Editing a nanobody against a hotdog fold thioesterase

The target is a hotdog fold thioesterase from a Geodermatophilaceae bacterium. Its binding site lies mostly across beta strands, where hydrophobic side chains sit among charged and polar ones, and extends onto an adjoining loop.

Target sequence: MIDERLFDHLASDPYAASLGVRLEEIRPGFARATLELEARHTNAQGALHGGVVIALADIVHAAASNSHGTVAVALEVHAELLGTAAVGARLVCEGSELVRTRRTGVYRIEVYAGETHVATCIGRVIRRDAPVLDPT

The binder is a nanobody (VHH) of 119 residues, with this starting sequence: QVKLQESGGGLVQPGESLTLSCAVSVRDAIIYITGWYRQAPGKQREMVASISIRGTAKYLDSVKGRFTVSRDNTKNTVKLQMNSLKPEDTAIYYCNAWILLDNRLNSYWGQGTQVTVSS

Residues are numbered sequentially along each chain, without an antibody numbering scheme. All structures and effects on binding described here are computed, not measured. Each trial edits the binder, starting from the best design so far.

Trial 1 makes K58H+W98F+S107V. In the starting binder, K58 in CDR2 lies against target R108, despite their shared positive charge. In CDR3, W98 rests on target H78, E80, C121 and I122, and S107 hydrogen bonds to target E80. The combination is predicted to weaken binding and is dropped. The nanobody sits differently, with H58 on target L75, F98 on target L98, V99, V106 and I122, and V107 making little contact. With three edits and a changed pose, no single edit can be blamed.

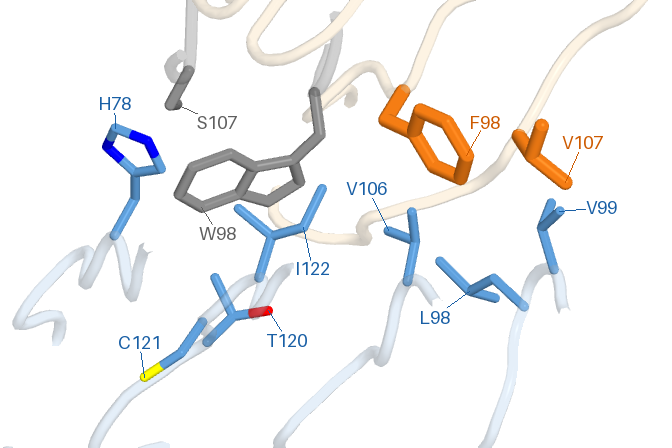
W98F+S107V, with old side chains in gray, new ones in orange, and target residues including H78, L98, V99 and I122 in blue. Only one of the repeated predictions is pictured each time, with dashes for its possible hydrogen bonds; the description keeps to bonds found in a majority of the models.

Trial 2 is L105I in CDR3, where the leucine contacts target I122 and its backbone hydrogen bonds to target H78. The modelled interface improves, and the edit is kept. Isoleucine preserves both contacts, reaches target R124 and adds a backbone hydrogen bond to target E76. Its beta-branched side chain favors an extended backbone, which may suit pairing with a target strand. Elsewhere, binder Q44 gains contacts with target G83 and T84, while binder Y32 leaves target I122 and binder N103 loses a hydrogen bond to R124.

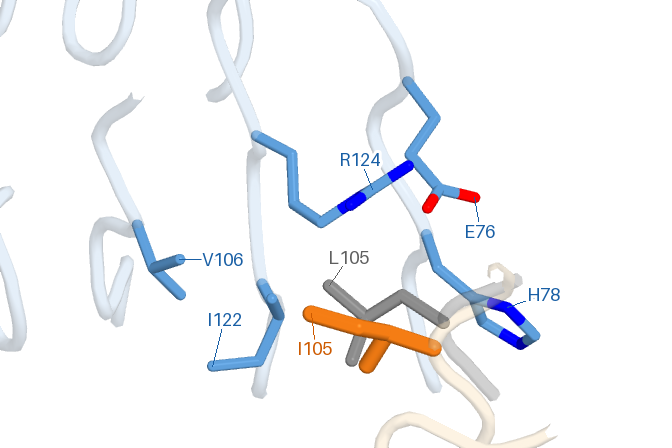
L105I beside target E76, H78, I122 and R124.

Trial 3 combines R54L+N103L+R104L. R54 in CDR2 hydrogen bonds to the backbone of target L98. In CDR3, N103 grazes target E76 and R124, and R104 forms a salt bridge with E76. The variant comes out far behind in the prediction and is discarded. It cannot be placed reliably on the target. Trading three polar side chains for leucines probably costs useful polar interactions, though their shares cannot be separated.

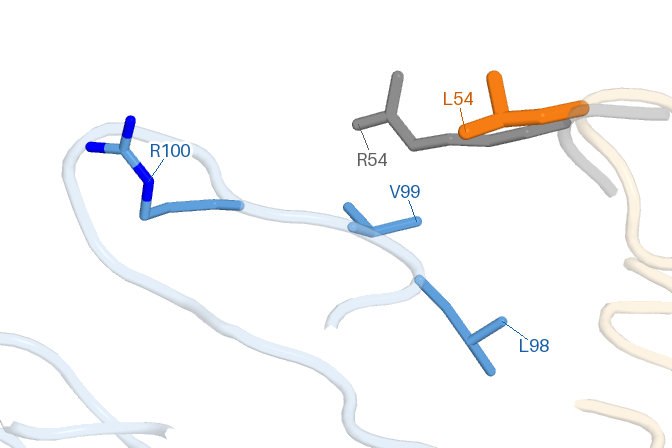
R54L laid onto the earlier design's pose, near target L98, V99 and R100.

Trial 4 is S107A, at the CDR3 serine that touches target E80 and hydrogen bonds to it. This edit is predicted to boost binding and is carried forward. Alanine stays against E80 without the hydrogen bond. The contacts alone do not explain the gain, but a hydroxyl has to shed water to enter an interface, and this bond may not have repaid that cost.

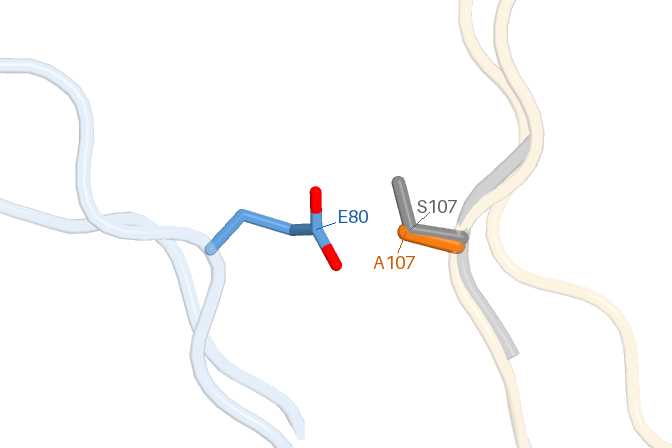
S107A next to target E80.

Trial 5 makes W98G. This CDR3 tryptophan now spans target H78, E80, T120, C121 and I122. The modelled interface deteriorates sharply, so tryptophan stays. No dependable pose emerges with glycine, which probably removes a broad packing surface and loosens the backbone as well.

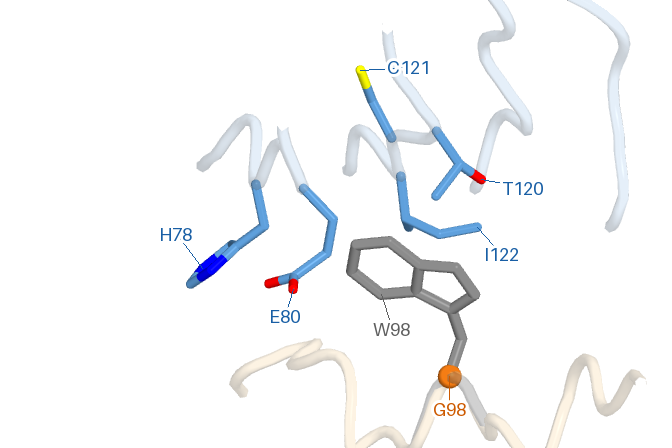
W98G laid onto the earlier design's pose, with target H78, E80, T120, C121 and I122.

Trial 6 is I33Q in CDR1, where isoleucine lies against target L98 and R108. The edit is predicted to diminish binding and is not kept. Glutamine still touches R108 and even hydrogen bonds to it, but loses L98. The hydrophobic contact seems to be worth more here than the added polar bond.

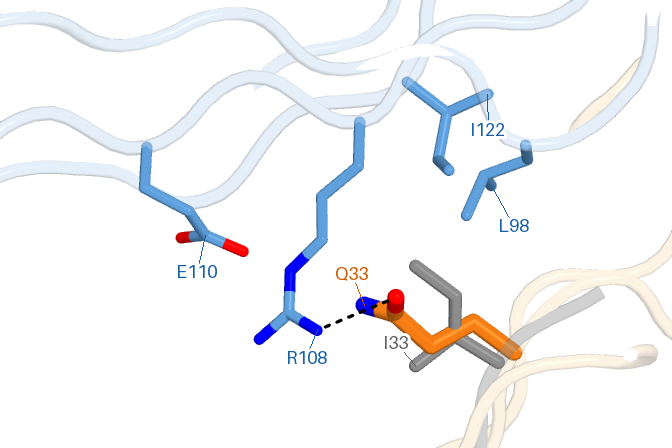
I33Q among target L98, R108, E110 and I122.

Trial 7 makes A57L+L101K+N103D. Neither A57 in CDR2 nor L101 in CDR3 touches the target consistently, while N103 makes a backbone hydrogen bond to target R124. The variant comes out ahead in the prediction, and all three edits enter the best design so far. D103 keeps the backbone bond and adds a salt bridge with R124, whereas L57 and K101 still have no lasting contact. In the binder's framework, Y37 gains packing and a hydrogen bond with target T120, and M47 a backbone hydrogen bond to target H117. The new charge pair is a plausible contributor, but it is not tested alone.

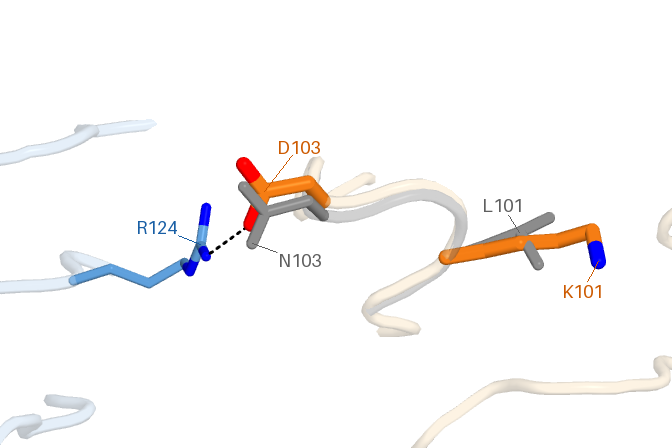
N103D+L101K with target R124.

Trial 8 is K58Y, replacing the CDR2 lysine that lies against the like-charged target R108. It is predicted to weaken binding greatly, and lysine is retained. The variant has no trustworthy pose, so contacts offer no explanation. The bulky ring may fit poorly where a flexible lysine is accommodated. Removing an apparent charge repulsion does not guarantee a gain.

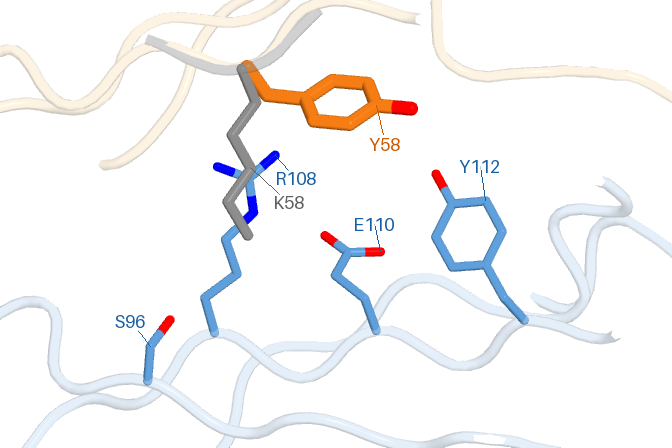
K58Y laid onto the earlier design's pose, near target S96, R108, E110 and Y112.

Trial 9 makes R54G, at the CDR2 arginine that hydrogen bonds to the backbone of target L98. Predicted binding is about unchanged, and the edit is not adopted. Glycine makes no consistent contact, so the arginine's bond appears dispensable. Losing that bond is therefore unlikely to explain trial 3 by itself.

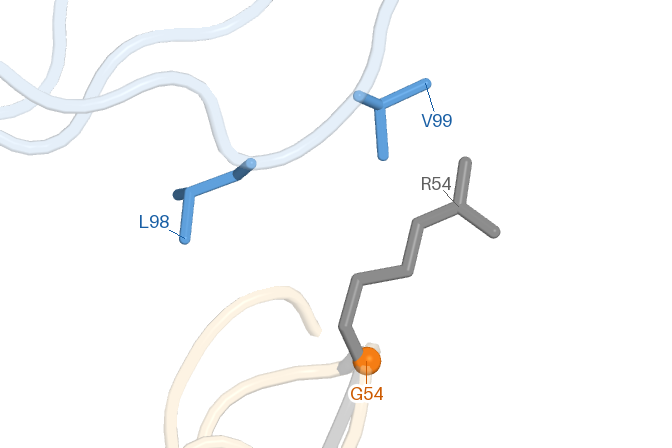
R54G near target L98 and V99.

Trial 10 combines I33L+L100I+D103F. Binder I33 contacts target L98 and R108, while in CDR3, L100 leans on target R124 and D103 pairs with its charge. Together the edits are predicted to diminish binding severely, and none is kept. The nanobody's position becomes uncertain. Phenylalanine cannot form the salt bridge, and the altered branching at the other two positions may also disturb packing.

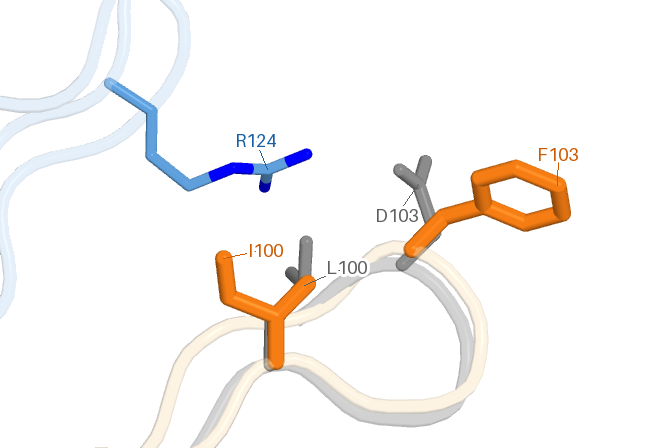
D103F+L100I laid onto the earlier design's pose, beside target R124.

Trial 11 is I105H. The isoleucine touches target E76, I122 and R124, with backbone hydrogen bonds to target E76 and H78. Histidine comes out behind in the prediction, so isoleucine remains. H105 keeps these contacts and adds a hydrogen bond to E76, and binder W98 gains one to target T120. However, the framework contacts gained in trial 7 disappear. The ring may shift how the nanobody sits, at a cost the new bonds do not cover.

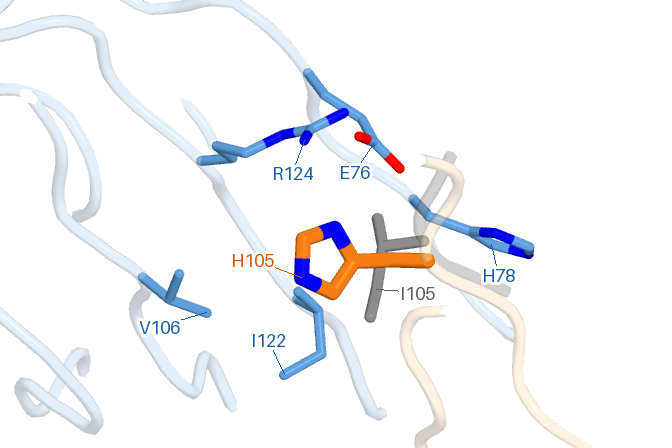
I105H beside target E76, H78, I122 and R124.

Trial 12 makes S50R+K58E+L100V. In CDR2, S50 hydrogen bonds to target R108 and K58 lies alongside that arginine, while binder L100 contacts target R124. The modelled interface deteriorates badly, and the set is rejected. No reliable pose is found. Glutamate could in principle attract R108, but a large, positive arginine at binder position 50 may crowd and repel it. The individual effects remain unresolved.

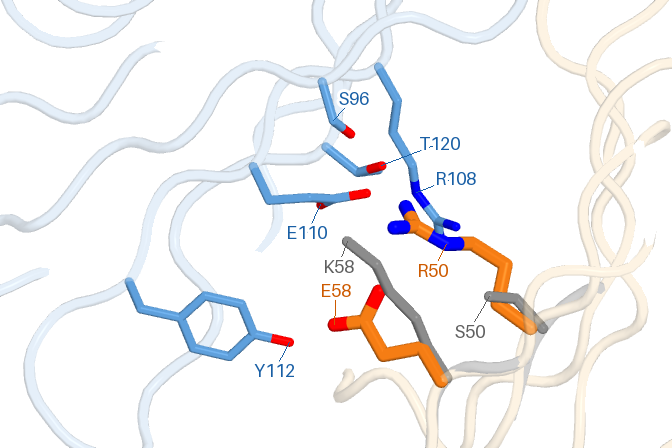
K58E+S50R laid onto the earlier design's pose, with target residues including R108, E110 and Y112.

Trial 13 is S50Q+D103T+R104K. Binder S50 bonds to target R108, D103 forms its salt bridge with target R124, and R104 now only skims target E76 and R124. This variant falls far behind in the prediction and is set aside. Q50 just brushes target R108 and E110, T103 keeps only the backbone bond, and K104 stays peripheral. The binder also loses Y37 packing on target T120, the M47 bond to target H117, and W109 packing on target E80. Weaker engagement of both target arginines is a likely cause.

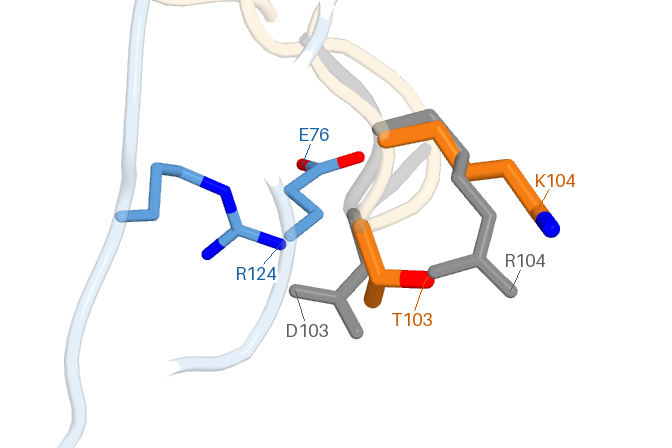
D103T+R104K near target E76 and R124.

Trial 14 makes I53V in CDR2, where isoleucine lightly touches target L98 and V99. The prediction is roughly level, so the best design so far stands. Valine makes the same marginal contacts. The three framework contacts lost in trial 13 vanish here too, suggesting that they do not account for that trial's large decline.

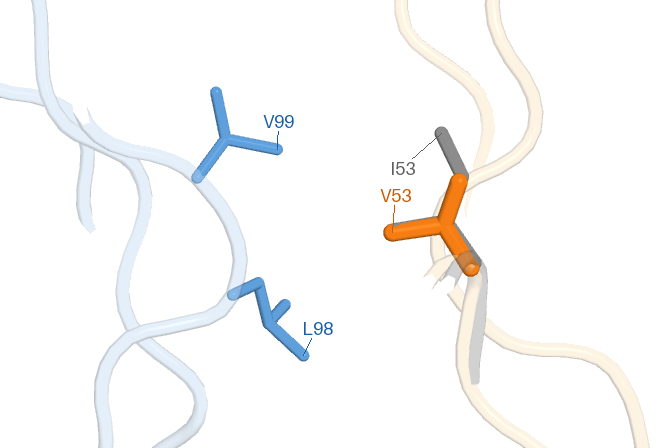
I53V near target L98 and V99.

Trial 15 is W98Y, at the tryptophan covering target H78, E80, T120, C121 and I122. The edit is predicted to weaken binding and is left out. Tyrosine keeps most of that footprint but misses C121. Binder I105 gains packing on H78, while the framework contacts from trial 7 are lost. A smaller aromatic ring seems to replace tryptophan only partly, though it fares better than glycine.

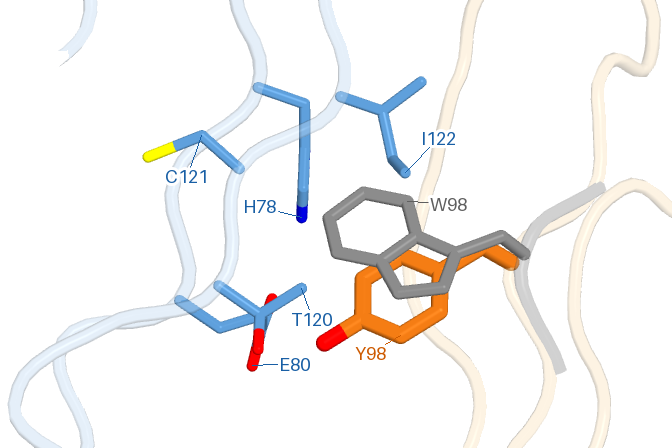
W98Y against target H78, E80, T120, C121 and I122.

The best design overall carries A57L+L101K+N103D+L105I+S107A. It comes out far ahead of the start in the prediction, with a confidently modelled interface.

Final sequence: QVKLQESGGGLVQPGESLTLSCAVSVRDAIIYITGWYRQAPGKQREMVASISIRGTLKYLDSVKGRFTVSRDNTKNTVKLQMNSLKPEDTAIYYCNAWILKDDRINAYWGQGTQVTVSS

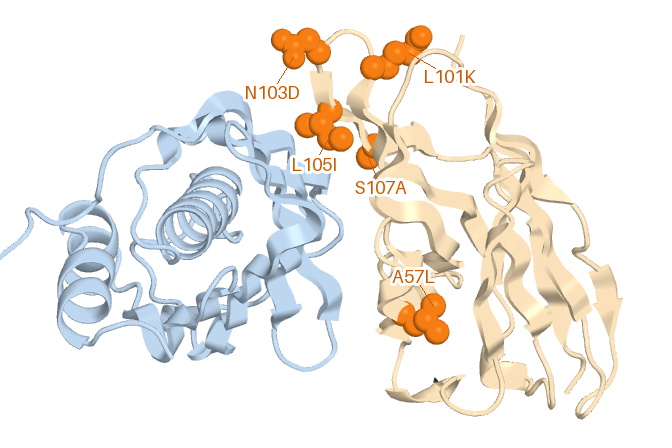
The whole final complex, with the target in pale blue, the binder in pale orange, and side chains that differ from the start as orange spheres.

Against this target, the predictions favor a CDR3 that combines broad packing with backbone hydrogen bonds to the strands. They prefer tryptophan at binder position 98 to tyrosine or glycine, isoleucine at 105 to leucine or histidine, and alanine at 107 to serine. Aspartate at 103 complements target R124, although its support comes only from combined edits. Around target L98 and R108, the favored binder keeps hydrophobic I33, small polar S50 and flexible K58, with S50 likewise never tested alone. Its framework residues Y37, Q44, M47 and W109 extend the interface, while positions 53 and 54 tolerate the smaller side chains tried.

The predictions argue against shrinking binder W98, putting tyrosine at 58, or making sets of edits that remove the polar partners of target R108 and R124. They also discourage trading the isoleucines at binder positions 33 and 105 for polar residues, even when the trade adds a hydrogen bond.